The chemical problem at this site on a bacterial DUF2750 domain-containing protein is that strands bearing nonpolar side chains lie among loops crowded with acidic ones. A binder has to cover that mixed surface while compensating any polar groups it strips of water. All structures and binding effects described here were computed, and would need confirming by experiment.

Target sequence: MDKGFESSPEFKAMIKKSARDRYIYSVKRIADWEEAWSLKLNDGFVTTSDKEGNLSMPIWPFKEYAMKCIGDEWEDCKTQKIHLNTLLEEILTNLSEEGTYVVVFKVPEDPEFARVSADDFKNNLLYECS

Starting minibinder, 71 residues: QPLERNFNGPMFSGDKGPVTLIYRDDEGRRQRVELSPEEARELIREWKRFARANPEGTFAEFYRQWRAARR

Co-folded model of the target and the binder:
Amino acid sequence: MDKGFESSPEFKAMIKKSARDRYIYSVKRIADWEEAWSLKLNDGFVTTSDKEGNLSMPIWPFKEYAMKCIGDEWEDCKTQKIHLNTLLEEILTNLSEEGTYVVVFKVPEDPEFARVSADDFKNNLLYECS
Amino acid sequence: QPLERNFNGPMFSGDKGPVTLIYRDDEGRRQRVELSPEEARELIREWKRFARANPEGTFAEFYRQWRAARR
Repeated sequence: MDKGFESSPEFKAMIKKSARDRYIYSVKRIADWEEAWSLKLNDGFVTTSDKEGNLSMPIWPFKEYAMKCIGDEWEDCKTQKIHLNTLLEEILTNLSEEGTYVVVFKVPEDPEFARVSADDFKNNLLYECS
Repeated sequence: QPLERNFNGPMFSGDKGPVTLIYRDDEGRRQRVELSPEEARELIREWKRFARANPEGTFAEFYRQWRAARR
């Protein structure tokens, strides 16, 4: 609970927003703060599969949102900060080459979440930075 | 239109070394398996093929068959 952000009106409002609104917010916040958050297990970034066998890497704009998802299947995971340059130049490029998607701002109470191609996510971030 | 409704499928962790696979078996128990990078790539490729051919199939069902074929 860094500096009470988890208790803030912003945090409480955003975890109840639609998947689309959480996506738009995430792109803007990641661009503004020049960082994003994901999960690691055993020093590797985590991906998970859907029912069709498509892999996705989870991404959040702030640590506290990612921390809400640690539990059950993700109990042993730890949050990991990703600098925007690393995200754009290395991680999203590698995900695109692998055909791995990005899941943005997943919340545990809502089964719906935004899933986008790594290329689309990268382009949206670049647009927001321009 | 269709956002992903189920995020509770198998989890993979690892880039250049051993890959950790976590999944739920037929009894709902969390299982952890260490795979080589090559095994993980093969497993993921075959899981995708199985999942698309068997919309009602589960990862546990797939993994049981996959493991049996390698005994």

Each mutant was compared with the parent sequence, meaning the best design up to that point. All substitutions were in the binder.

Lys48→Trp replaced a lysine in the binder's first helix that rested against target Gly53. Modeling suggested that this loosened binding relative to the parent sequence, and it was dropped. The mutant could not be placed reliably on the target, so it is only a guess that the rigid indole fitted poorly where a flexible lysine had lain.

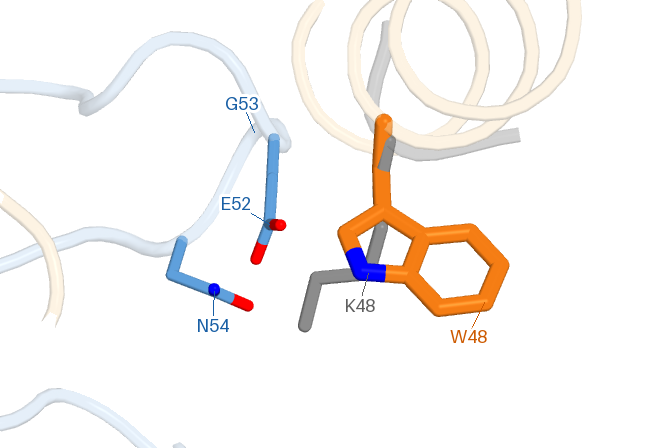
Lys48→Trp near target Glu52, Gly53 and Asn54, with the old side chain gray, the new one orange and target residues blue. Throughout, dashed lines are the polar contacts of just the one model drawn; the text goes by what most predictions agree on, which may be fewer bonds.

Gln1→Met changed the binder's N-terminal residue, which had no lasting contact with the target. The substitution was predicted to leave the binder better able to bind, and this mutant became the parent sequence. Met1 settled against target Arg20, Tyr23 and Ala114, probably because a flexible, nonpolar side chain suited the ring, methyl group and arginine stalk there. Further along, binder Asn6 gained hydrogen bonds to target Lys106 and the Pro111 backbone, while binder Phe7 left target Thr48, Trp74 and Lys106.

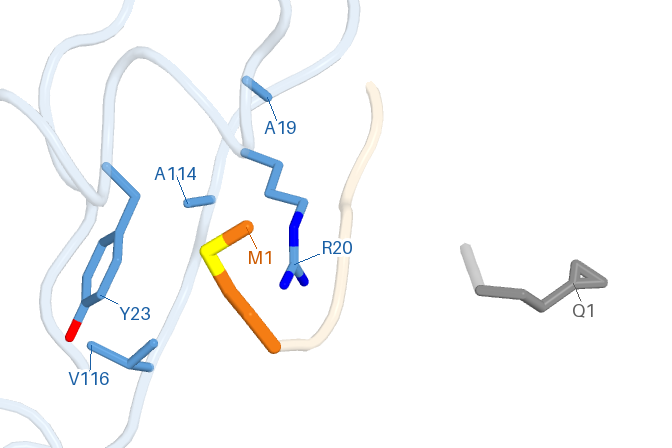
Gln1→Met near target Arg20, Tyr23 and Ala114, with the old binder superimposed on the new pose.

Met1→Phe/Glu4→Met/Phe12→His altered that methionine and two strand residues. Binder Glu4 had paired backbones with target Phe113 and formed a salt bridge with target Arg115, while binder Phe12 had paired with target Thr47 and leaned on target Leu55. The mutant's predicted grip loosened greatly, and it was discarded. Phe1 only grazed target Lys51, and neither Met4 nor His12 held a consistent contact. Loss of pairing along both binder strands was a likely cause, though no single substitution could be blamed.

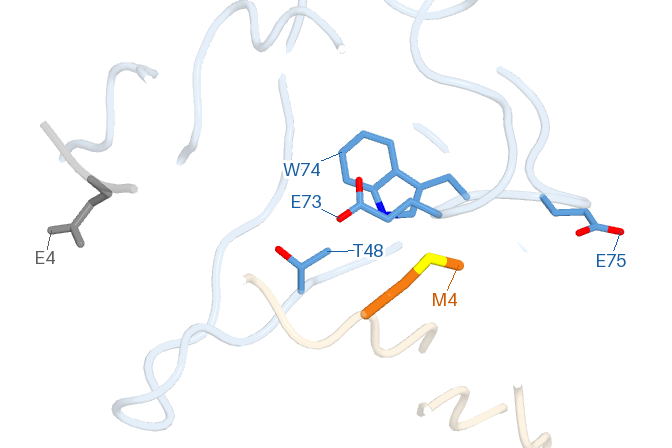
Glu4→Met with target Thr48, Glu73, Trp74 and Glu75, the old binder superimposed on the new pose.

Asp15→Glu lengthened an acidic side chain on the binder's second strand that had no regular target partner. This was expected to leave the complex about as stable as before, so the parent sequence stayed. Glu15 reached target Gly44, but packing was lost between binder Arg30 and target Glu75, and between binder Arg52 and target Glu52. The gain and losses may have canceled.

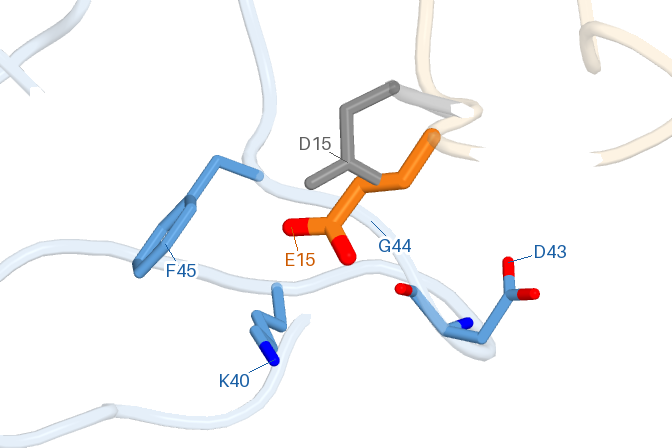
Asp15→Glu beside target Lys40, Asp43, Gly44 and Phe45.

Met11→Glu replaced a second-strand residue nestled among target Val46, Thr48, Trp74 and Cys77. Judged against the parent sequence, the mutant's computed hold was far looser, and Met11 was retained. No dependable bound arrangement emerged. The likely trouble was the cost of taking a carboxylate out of water and into a largely nonpolar patch bordered by acidic residues.

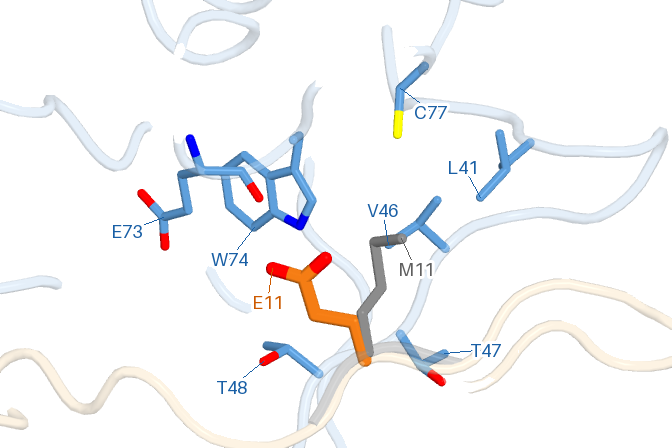
Met11→Glu among target Val46, Thr48, Trp74 and Cys77.

Phe12→Leu put a smaller, aliphatic side chain on the binder residue that paired with target Thr47 and touched target Leu55. In the model, this mutant engaged the target much less strongly than the parent sequence did, and it was rejected. Leu12 kept both interactions, although binder Asn6 lost its hydrogen bond to target Lys106 and some packing elsewhere disappeared. The local contacts did not explain so large a drop; perhaps the aromatic ring filled space that leucine could not.

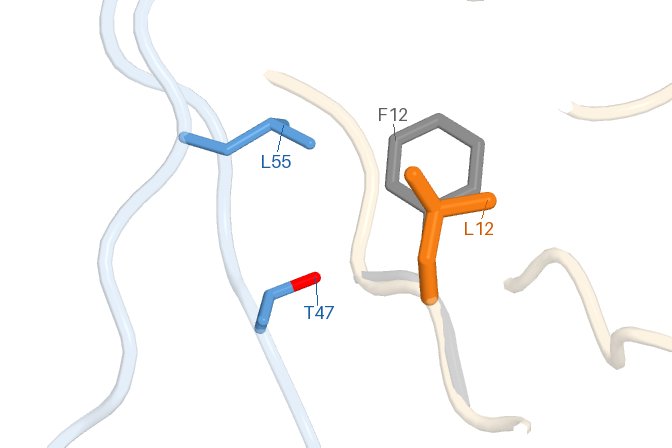
Phe12→Leu beside target Thr47 and Leu55.

Asn8→Tyr changed a binder loop residue that only brushed target Glu73. The modeled complex pointed to looser binding than with the parent sequence, so Asn8 stayed. Tyr8 made just a glancing contact with target Ser49. Next door, binder Phe7 traded target Lys51 for Thr48, and binder Asn6 lost its bond to target Lys106. The ring may have rearranged the loop without finding a useful site of its own.

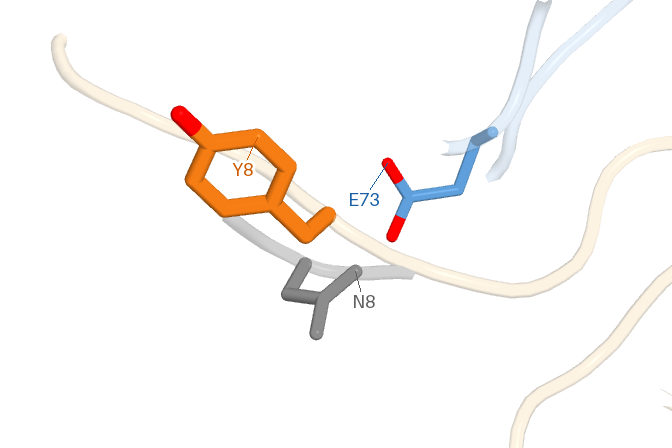
Asn8→Tyr shown with target Glu73.

Pro2→Ser came at the start of the binder's first strand, where proline made a backbone hydrogen bond with target Arg115. The resulting binder was predicted to be better able to bind, and it became the parent sequence, now carrying Met1 and Ser2. Serine preserved the backbone bond, binder Leu3 gained contact with target Ala19, and binder Glu4 no longer sat close to the like-charged target Asp50. Removing the proline ring plausibly let the strand lie more comfortably.

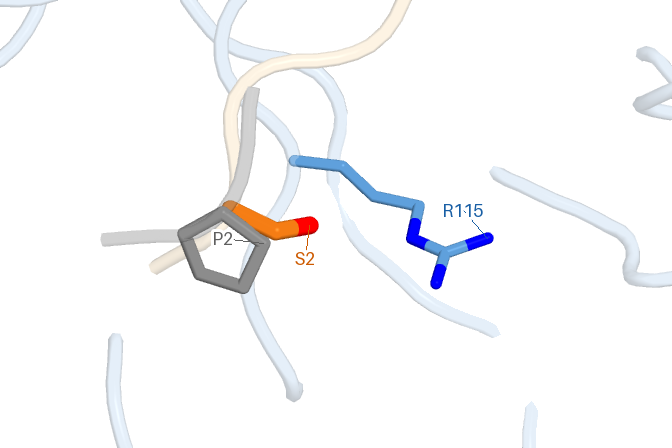
Pro2→Ser beside target Arg115.

Arg30→Asp reversed a charge on the binder's fourth strand. The arginine had formed a salt bridge with target Glu75 and a hydrogen bond to the backbone of target Glu73. The computed grip slackened sharply, and the substitution was not kept. Asp30 found no stable partner, and even binder Met1 and Leu3 lost some packing. A short, negative side chain was presumably repelled by the acidic loop that arginine had complemented.

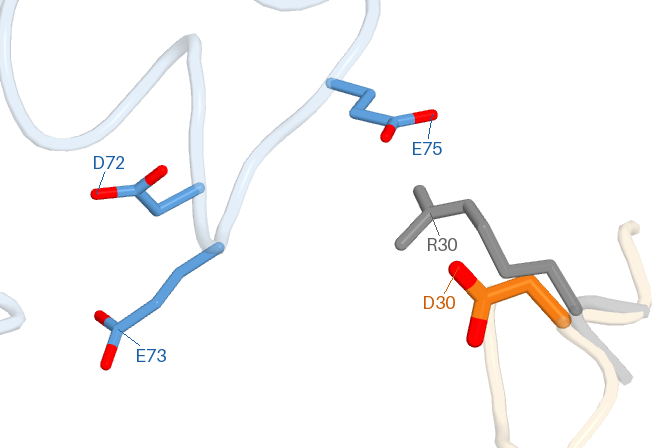
Arg30→Asp near target Asp72, Glu73 and Glu75.

Thr20→Trp enlarged a third-strand residue that touched target Leu41 and hydrogen-bonded to target Asn42. It was expected to weaken the complex substantially, so Thr20 remained. Trp20 lay against target Asn42 without the hydrogen bond or the Leu41 contact. Binder Gly9 gained backbone pairing with target Ser49, but binder Asn6 lost its bonds to target Lys106 and Pro111, suggesting that the bulky indole shifted how the binder sat.

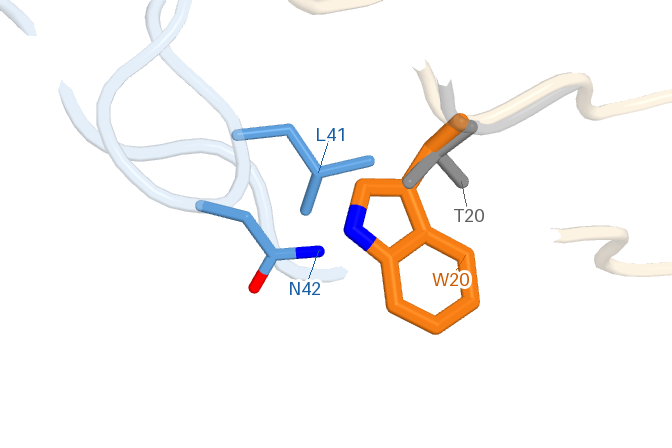
Thr20→Trp beside target Leu41 and Asn42.

Gly14→Leu added a side chain where the binder's second strand skimmed target Gly44 and Phe45. Compared with the parent sequence, the predicted hold was looser, and the mutant was set aside. Yet Leu14 gained a backbone hydrogen bond with target Phe45, and binder Phe12 gained one to target Thr47. Binder Asp15 also moved against target Asp43, a possible source of repulsion, but the contacts gave no clear explanation.

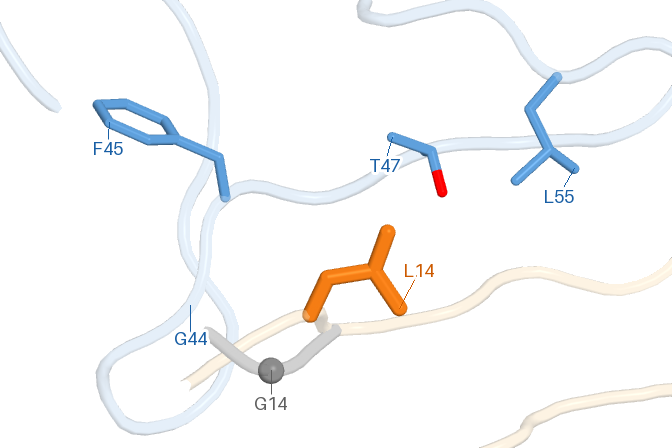
Gly14→Leu with target Gly44, Phe45, Thr47 and Leu55.

Gly14→Glu/Pro18→Asn/Ala51→Leu changed the same glycine, a third-strand proline with no persistent target contact, and a first-helix alanine that touched target Glu52. This mutant was computed to engage the target more strongly than the parent sequence did, and all three substitutions were carried forward. Glu14 still only skimmed the target, Asn18 found no partner, and Leu51 rested on target Glu52. Binder Lys48 gained packing against target Asn54, while binder Ile44 and Trp47 lost theirs against target Leu55 and Gly53, respectively. A reseated helix might have helped, but the credit could not be divided. Binder Asp15 again approached target Asp43, so that pairing did not rule out a gain.

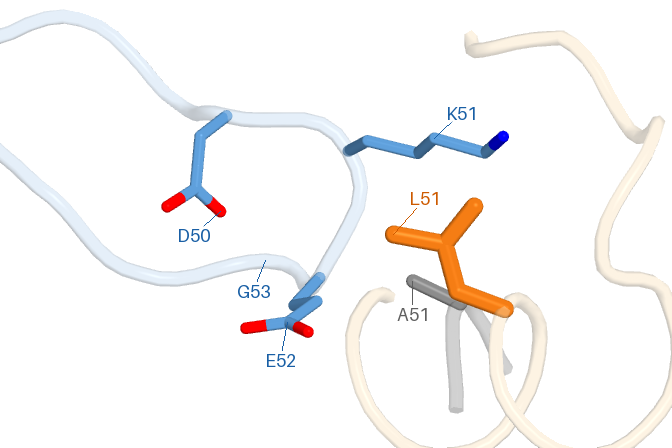
Ala51→Leu near target Asp50, Lys51, Glu52 and Gly53.

Leu51→Met exchanged the new leucine, which lay on target Glu52, for an unbranched side chain. The modeled complex suggested looser binding than with the parent sequence, and leucine stayed. Met51 contacted target Lys51 instead, and binder Lys48 lost both its hydrogen bond and its packing with target Asn54. Leucine may have held the helix in better register with this part of the target.

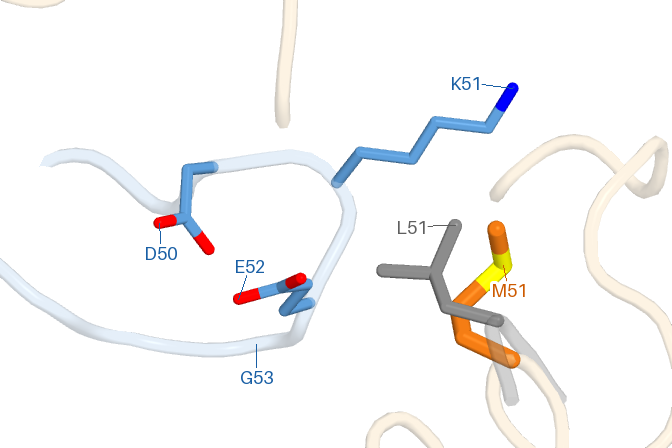
Leu51→Met near target Asp50, Lys51, Glu52 and Gly53.

Glu4→Ala trimmed the first-strand residue that paired with target Phe113 and formed a salt bridge with target Arg115. It was predicted to leave the binder about as able to bind as before, and was not adopted. Ala4 lost the salt bridge but kept the backbone bond and packing with target Phe113, while binder Ile44 regained target Leu55. The charge pair apparently contributed little overall.

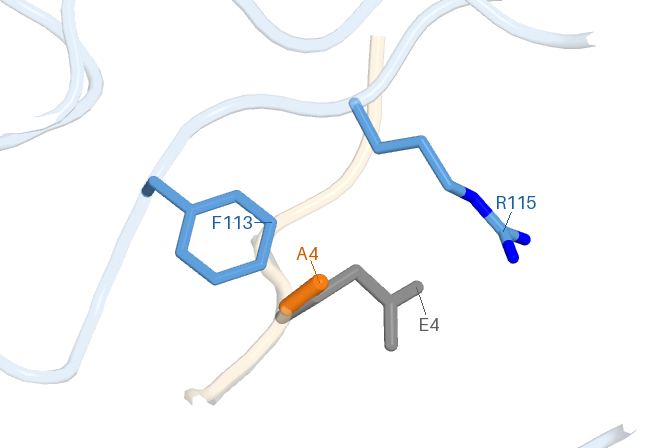
Glu4→Ala beside target Phe113 and Arg115.

Glu4→Asp kept the charge but shortened the side chain that reached target Arg115. The modeled grip neither tightened nor loosened appreciably, so Glu4 stayed. Asp4 lacked the salt bridge and sat near target Asp50, yet still paired with and touched target Phe113. Together with the alanine result, this suggested that strand pairing mattered more here than charge.

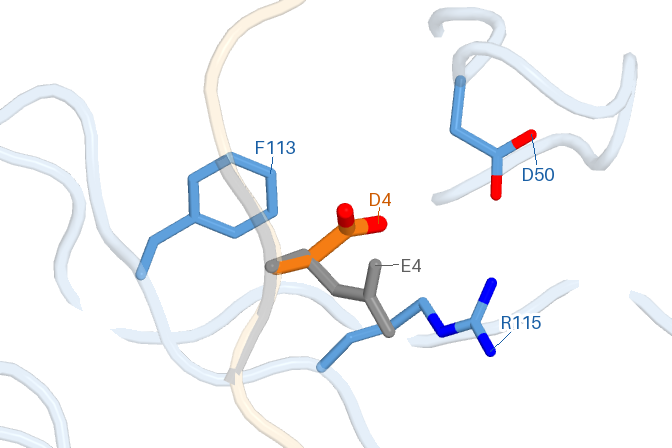
Glu4→Asp with target Asp50, Phe113 and Arg115.

Asp15→Tyr removed the binder carboxylate that now lay against target Asp43. The strength of the complex was expected to be essentially unchanged, and the parent sequence was retained. Tyr15 still touched target Asp43, and binder Arg24 gained a salt bridge with target Asp72. The like-charge contact had probably cost little, perhaps because water screened it.

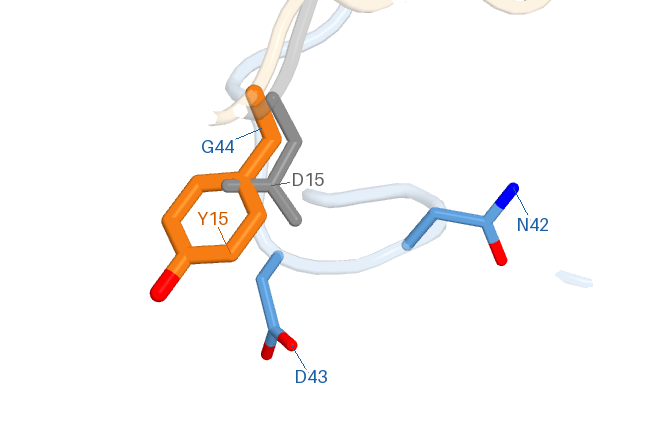
Asp15→Tyr beside target Asn42, Asp43 and Gly44.

Pro10→Tyr replaced the loop proline just before the binder's second strand, which sat against target Ser49 and shared a backbone hydrogen bond with it. Against the parent sequence, the predicted hold was far looser, and Pro10 was kept. The model gave no trustworthy placement for the mutant. Proline's restricted backbone may have shaped the entry into the strand, or tyrosine may simply have been too large.

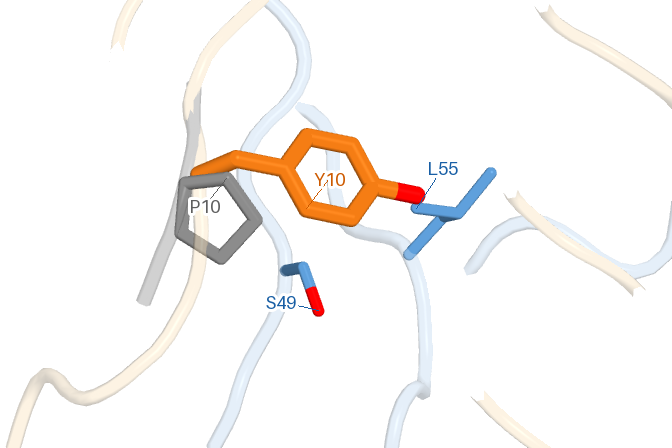
Pro10→Tyr with target Ser49 and Leu55.

The best design overall carried Gln1→Met/Pro2→Ser/Gly14→Glu/Pro18→Asn/Ala51→Leu. It was predicted to bind far better than the starting design, with a confidently modeled interface.

Final sequence: MSLERNFNGPMFSEDKGNVTLIYRDDEGRRQRVELSPEEARELIREWKRFLRANPEGTFAEFYRQWRAARR

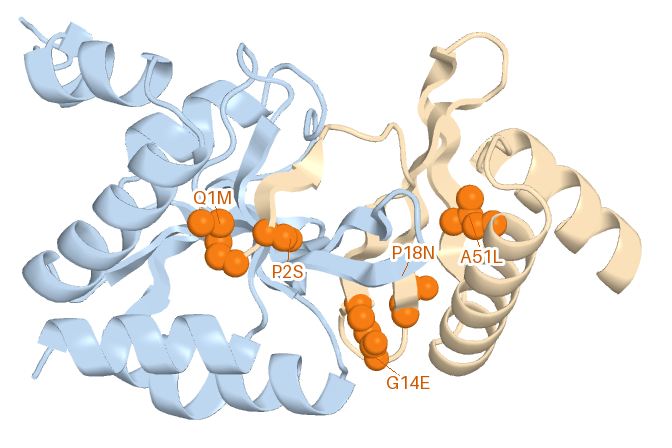
The whole final complex, with the target pale blue, the binder pale orange and side chains that differ from the start as orange spheres.

Overall, the predictions favored a binder that paired backbones with two stretches of the target: binder Ser2, Glu4 and Asn6 along target Arg115, Phe113 and Pro111, and binder Pro10 and Phe12 along target Ser49 and Thr47. At the binder's N-terminus, they preferred nonpolar methionine to glutamine at position 1 and serine to proline at 2. In the middle, they favored proline at 10, methionine at 11 for the patch around target Val46 and Trp74, and aromatic phenylalanine at 12. Supporting these were the binder's small, hydrogen-bonding Thr20, its positive Arg30 facing the acidic loop, and its Lys48 and Leu51 against target Glu52 to Asn54.

Binder positions 4 and 15 tolerated the single substitutions tried. The predictions argued against a negative charge at binder position 11 or 30, large aromatic rings at 8, 10, 20 or 48, leucine at 12 or 14, and methionine in place of leucine at 51.